Q: The target is L-rhamnose mutarotase from Clostridia, possibly a single domain of it.

Target sequence: MERVAFRLKLRPGKKEEYKKMHDEIWPEMLAVLAEAKISNYTIWCSGDDLFGYYEVPDRNHSNRVLASSPVIARWNEVMANIYYPDIDPETGTVREMELMFKYNLTE

Starting nanobody, numbered sequentially along the chain: QVQLVESGGGLVQSGDSLRLSCTASGRFISRNIMGWYRQAPGKRRELVADIGPGGDTRYADSVKGRFTISRDNTKDTVYLQMNSLKPEDTAVYYCNAFDGMAFLVYWGKGTQVTVSS

A: Every structure and effect described here comes from computational prediction rather than measurement.

Q: If we change the binder's Ile33 to Gln, should we expect an improvement?

A: No, expect a decline. Ile33, in CDR1, rests against the target's Ala80, Tyr83 and Pro85. A polar amide probably suits this largely nonpolar patch poorly, though the variant cannot be placed reliably enough to tell. Ile33 stays.

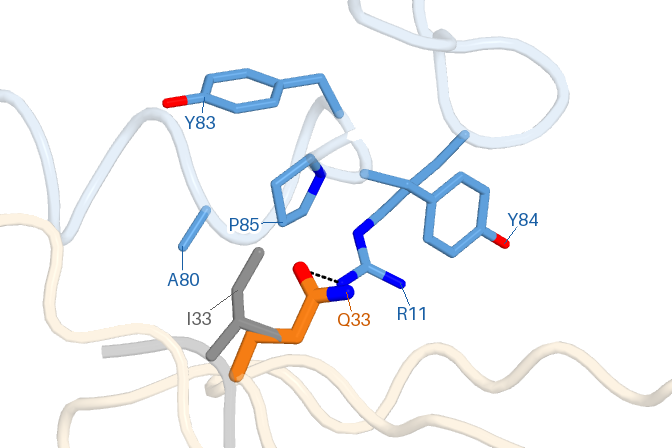
Ile33 to Gln near target Ala80, Tyr83 and Pro85, with the old side chain gray, the new one orange and target residues blue. In every panel, a dashed line is a polar contact in that particular model; a bond that most other predictions lack is treated as absent in the text.

Q: Does Arg58 to Asn make the binder stick better?

A: No, predicted binding is worse. Arg58, in CDR2, lies against the target's Tyr84. The shorter, uncharged Asn may be unable to reproduce that interaction, but its position is uncertain. Arg58 stays.

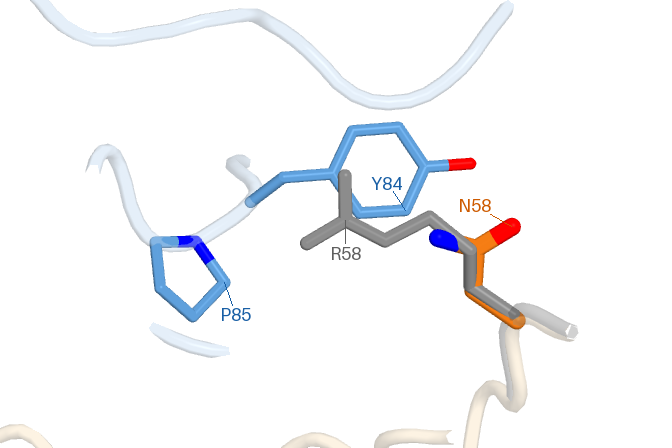
Arg58 to Asn, overlaid on the earlier design's pose, near target Tyr84 and Pro85.

Q: Would Gly52 to Met give me a better binder?

A: No, a worse one is predicted. Gly52, in CDR2, only grazes the target's Arg11 and Asn81. A long side chain might crowd this spot, although there is no dependable model of the bound variant to show it. The replacement is dropped.

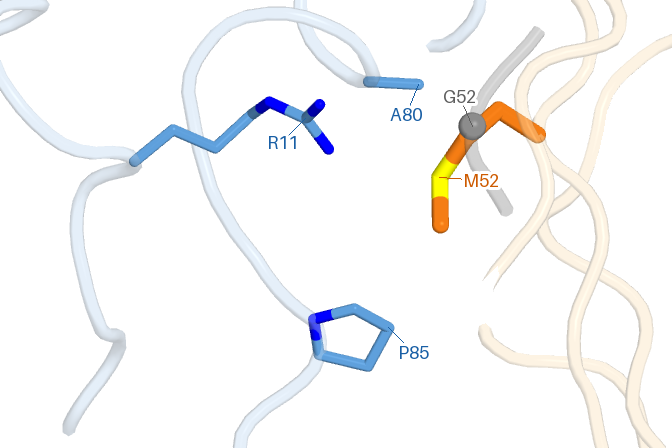
Gly52 to Met near target Arg11, Ala80 and Pro85.

Q: Should we expect a gain from Thr57 to Leu together with Leu104 to Pro?

A: No, expect a decline. Thr57 in CDR2 brushes the target's Arg11, and Leu104 in CDR3 brushes its Ala67 and Val94. Such light contacts explain little, and the variant's placement is unclear. Proline could distort CDR3, but the two effects cannot be separated. Neither replacement is kept.

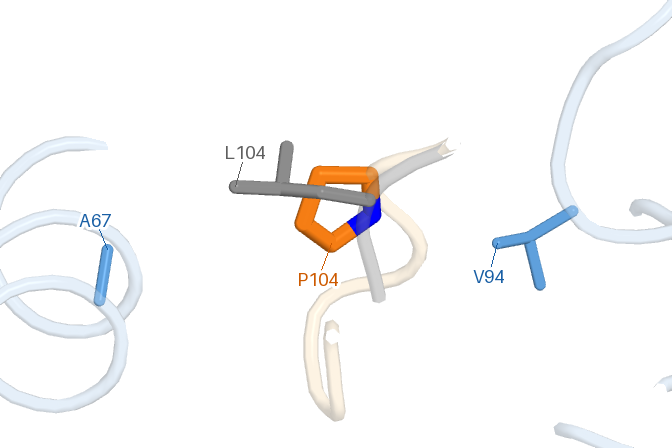
Leu104 to Pro, overlaid on the earlier design's pose, near target Ala67 and Val94.

Q: Does Ile33 to Val strengthen binding?

A: No, it weakens predicted binding. Val keeps the nonpolar, branched character of Ile but is one carbon smaller, and how it meets the target's Ala80, Tyr83 and Pro85 is unresolved. Taken with Gln, this suggests that the patch needs the shape and reach of Ile as well as its greasiness. The starting sequence remains the best design so far.

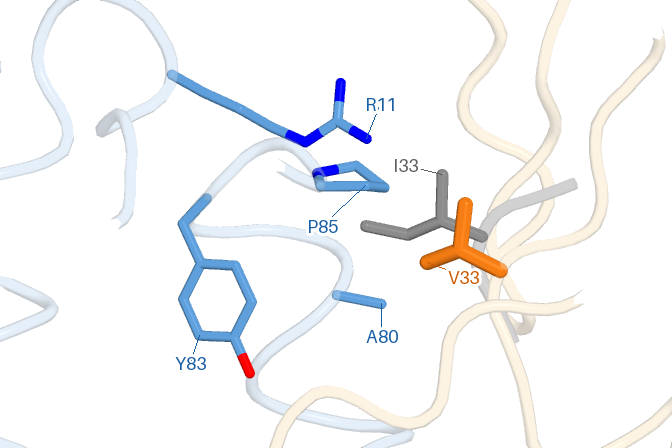
Ile33 to Val near target Ala80, Tyr83 and Pro85.

Q: Would Arg31 to Lys with Met101 to Val make a better binder?

A: Yes, a better one is predicted. In CDR1, Arg31 only skims the target's Ala73, Asn76 and Glu77, whereas Lys31 settles against Ala73 and Glu77 and forms a salt bridge with the latter. In CDR3, Met101 touches the target's Ile72, Trp75 and Asn76, while Val101 trades Trp75 for Leu66. Either the charge pairing or the altered nonpolar fit could be responsible. Both replacements carry forward.

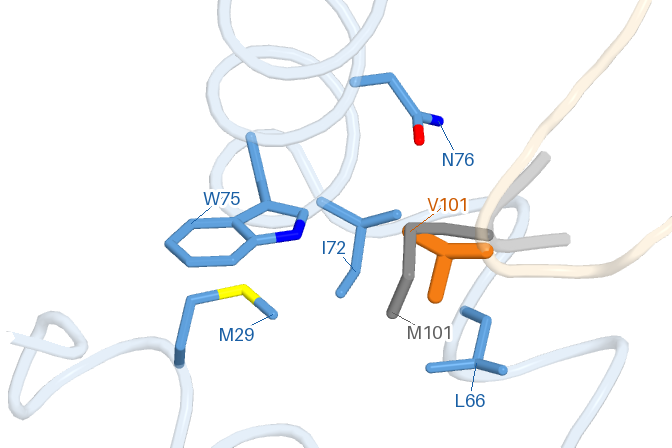
Met101 to Val near target Leu66, Ile72, Trp75 and Asn76.

Q: If we introduce Arg58 to Asn and Val101 to Met, should the binder improve?

A: No, expect a steep decline from the best design so far. Arg58 lies on the target's Tyr84 and Val101 on its Leu66, Ile72 and Asn76, but the variant has no trustworthy bound arrangement to compare. Asn58 is already unfavorable alone, so the loss cannot simply be assigned to Met101. Both are dropped.

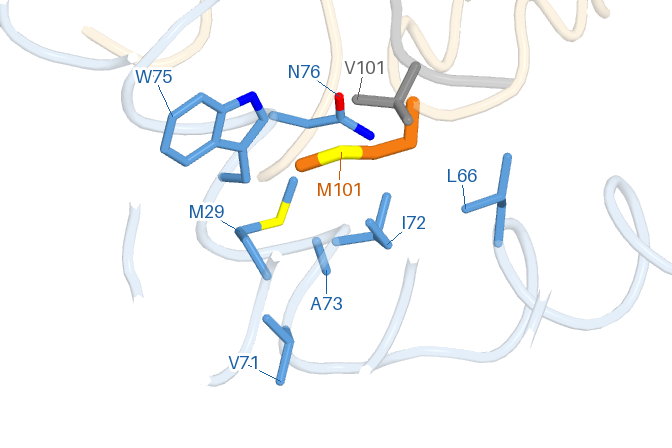
Val101 to Met, overlaid on the earlier design's pose, near target Leu66, Ile72, Trp75 and Asn76.

Q: Does Gly52 to Thr help the binder hold on to the target?

A: Yes, it improves predicted binding. Gly52 has no consistent contact in the best design so far, while Thr52 presses against the target's Ala80 and hydrogen bonds to its Asn81. Thr offers a methyl group and a hydroxyl in a compact shape, which plausibly fills a space too tight for Met. Thr52 is kept.

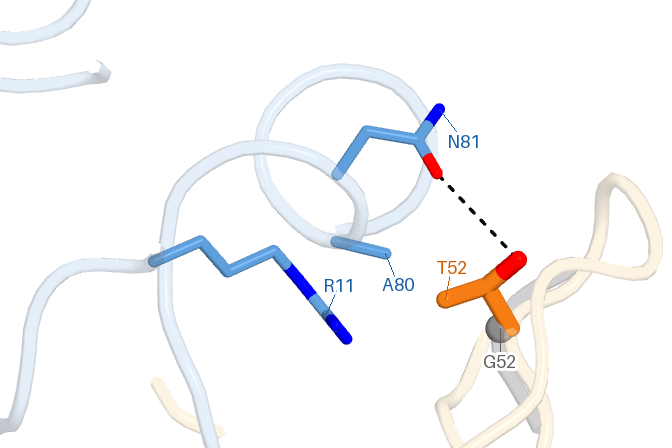
Gly52 to Thr near target Arg11, Ala80 and Asn81.

Q: Would Thr52 to Phe plus Val101 to Met give me a better binder?

A: No, a much worse one is predicted. Phe52 gives up the target's Ala80 and Asn81 and lies against Arg11, Tyr84 and Pro85 instead. Val101 touches the target's Ile72 and Asn76 in the best design so far, while Met101 reaches Met29, Tyr41, Ile72 and Trp75, with a backbone hydrogen bond to Asn76. The binder's Asp56 also gains a salt bridge to target Arg11.

New contacts therefore need not mean a better fit. Excess bulk at 52 would agree with the earlier Met result there, but neither replacement is isolated. Both are dropped.

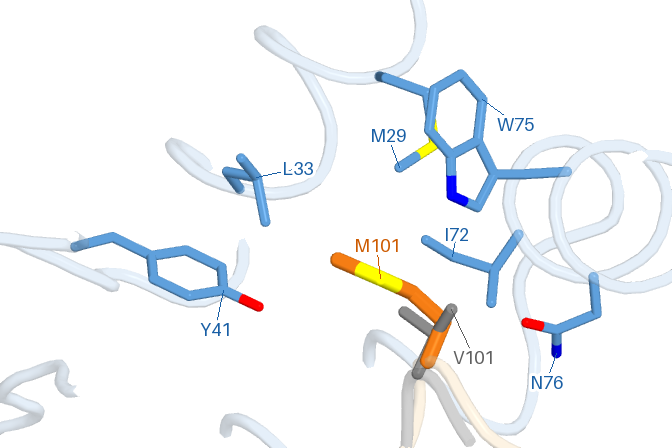
Val101 to Met near target Met29, Tyr41, Ile72, Trp75 and Asn76.

Q: Should we expect Phe28 to Pro to improve things?

A: No, expect a decline. The ring of Phe28, in CDR1, covers the target's Ser69, Pro70 and Ala73 at the start of a helix. Pro28 makes no lasting contact, so losing that cover is the likely cost, perhaps along with a change in loop shape. Phe28 stays.

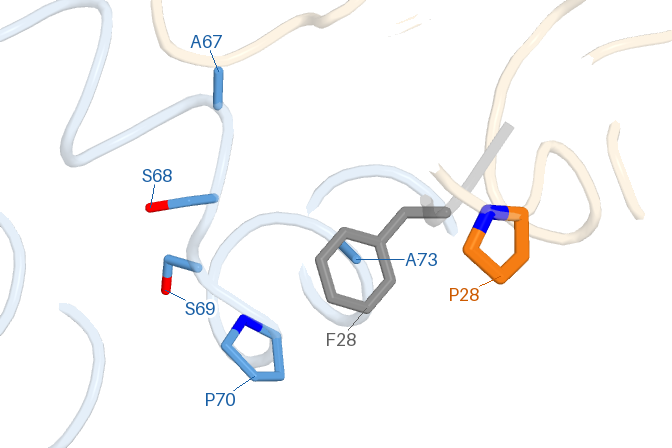
Phe28 to Pro near target Ser69, Pro70 and Ala73.

Q: Does Gly54 to Asp make the binder stick better?

A: No, predicted binding stays roughly where it is. Gly54, in CDR2, has no regular contact in the best design so far, and Asp54 adds a hydrogen bond to the target's Asn81. That bond may only repay the cost of drawing a charged group away from water. Gly54 stays.

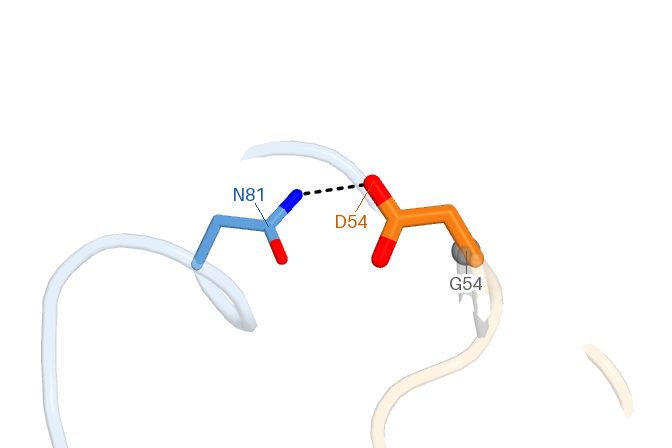
Gly54 to Asp beside target Asn81.

Q: Would Lys31 to Ile with Thr52 to Ser be a better binder?

A: No, it is predicted to be far worse. Ile31 loses the contacts with the target's Ala73 and Glu77, including the salt bridge. Ser52 still touches the target's Ala80 and hydrogen bonds to Asn81. Elsewhere, the binder's Phe28 leaves target Ser69, Pro70 and Ala73, while its Ile29 picks up Ala67 and its Phe103 picks up Leu8.

The lost contacts point toward a disrupted CDR1, though the missing methyl at 52 may also matter. Neither replacement is kept.

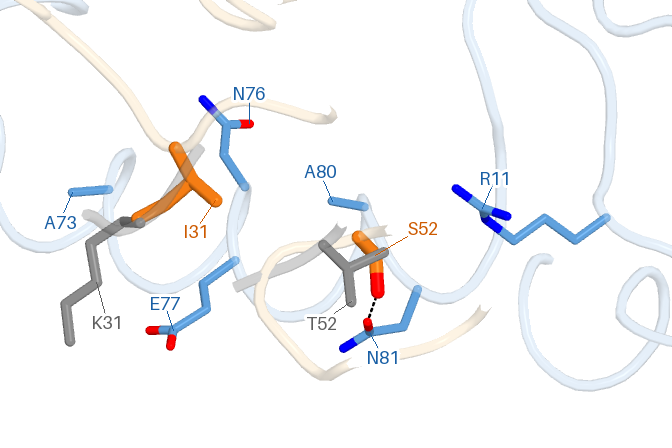
Lys31 to Ile and Thr52 to Ser near target Ala73, Glu77, Ala80 and Asn81.

Q: If we introduce Val101 to Tyr, should we expect an improvement?

A: No, expect no meaningful change. Val101 touches the target's Ile72 and Asn76. Tyr101 extends across Met29, Leu33, Leu66, Ile72 and Trp75 and makes a backbone hydrogen bond to Asn76, but the binder's Phe98 loses touch with target Ile87. This hydrophobic pocket seems to have room for a ring, with the extra packing perhaps offset by a shift in CDR3. Val101 stays.

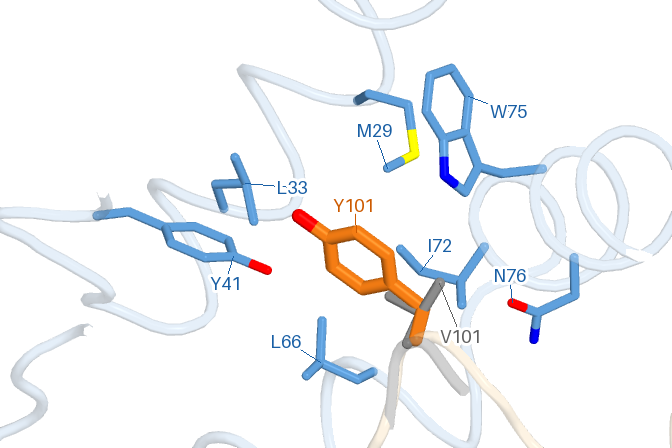
Val101 to Tyr among target Met29, Leu33, Leu66, Ile72 and Trp75.

Q: Does Phe103 to Leu tighten binding?

A: Yes, predicted binding improves greatly. In CDR3, both Phe103 and Leu103 sit against the target's Phe6, Tyr54 and Val94. The binder even loses the hydrogen bond from Thr52 to target Asn81 and the contact from Val101 to target Asn76, so the contacts do not explain the gain. The smaller, more flexible Leu may simply nest better against these strand residues. Leu103 carries forward.

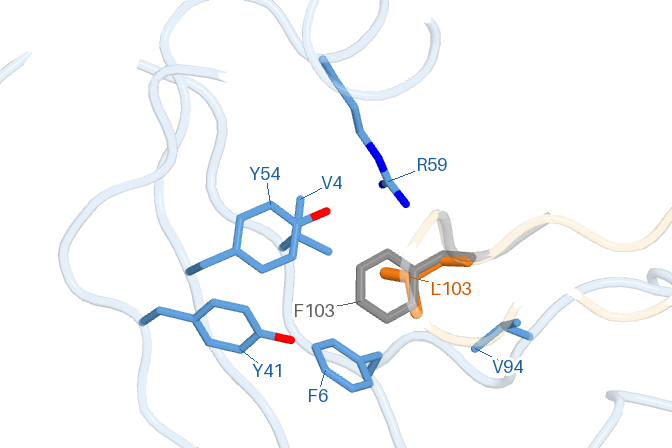
Phe103 to Leu near target Phe6, Tyr54 and Val94.

Q: Would Arg58 to Leu give me a better binder?

A: No, a much worse one is predicted. In the best design so far, Arg58 both lies on the target's Tyr84 and hydrogen bonds to the backbone of its Pro85. Leu58 keeps the Tyr84 contact but cannot supply that bond. With Asn also unfavorable, the site appears to need length and a charged, hydrogen-bonding tip together. Arg58 stays.

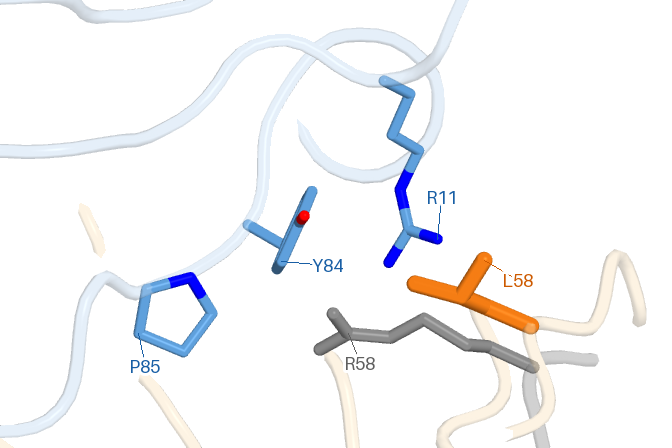
Arg58 to Leu near target Tyr84 and Pro85.

Q: With Leu103 in place, should we expect Gly54 to Asp to help?

A: No, expect no meaningful change. Asp54 again hydrogen bonds to the target's Asn81, where Gly54 makes no consistent contact. As in the earlier round, the bond seems to bring no net benefit, and Gly54 stays.

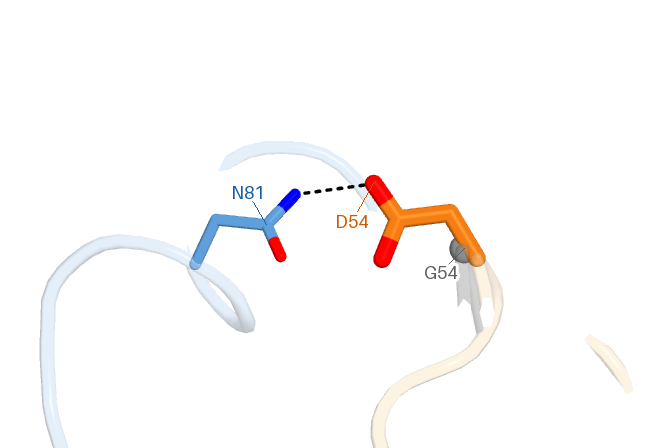
Gly54 to Asp beside target Asn81, in the design carrying Leu103.

Q: Which design is best overall?

A: It combines Arg31 to Lys, Gly52 to Thr, Met101 to Val and Phe103 to Leu. Its predicted binding is far better than that of the starting nanobody, and its interface is modelled with confidence.

Final sequence: QVQLVESGGGLVQSGDSLRLSCTASGRFISKNIMGWYRQAPGKRRELVADITPGGDTRYADSVKGRFTISRDNTKDTVYLQMNSLKPEDTAVYYCNAFDGVALLVYWGKGTQVTVSS

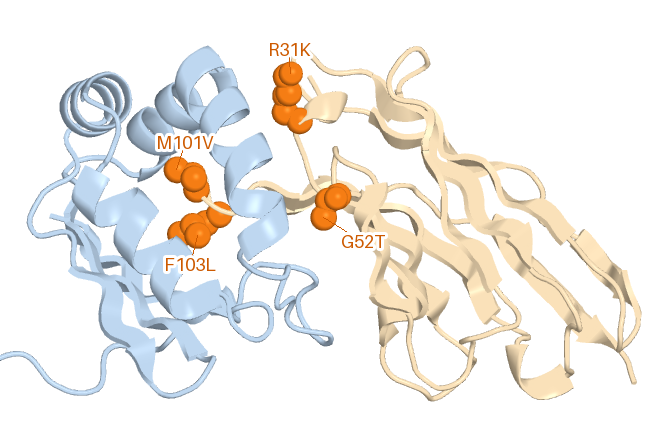
The whole final complex, with the target pale blue, the binder pale orange and the side chains that differ from the start as orange spheres.

Q: What does this target want from a binder?

A: The predictions favor closely fitting nonpolar side chains, supported by a few well-placed polar ones. In CDR3, they prefer Leu over Phe at 103, against the target's Phe6, Tyr54 and Val94. Position 101, facing target Leu66 and Ile72, does about equally well with Val or Tyr.

Along the target's helix, they favor Phe28 over Pro70 and Ala73, and a compact Thr52 beside Ala80. Lys31 pairs with target Glu77, although its contribution is never isolated. Further along, they favor Ile33 against target Ala80 and Pro85, and Arg58 reaching Tyr84 and the Pro85 backbone.

Other modelled contacts go untested. The binder's Phe98 lies on target Tyr83, Pro85 and Val94, and its Asp99 hydrogen bonds to Asn76. Its Tyr37, Val105 and Trp107 gather around target Ile87, with Trp107 also bonding to the backbone of Gly92.

The predictions argue against Gln or Val at 33, Asn or Leu at 58, Pro at 28 and bulky residues at 52. They also caution against adding contacts for their own sake, since the extra hydrogen bond from Asp54 and the wider reach of Tyr101 leave expected binding about the same.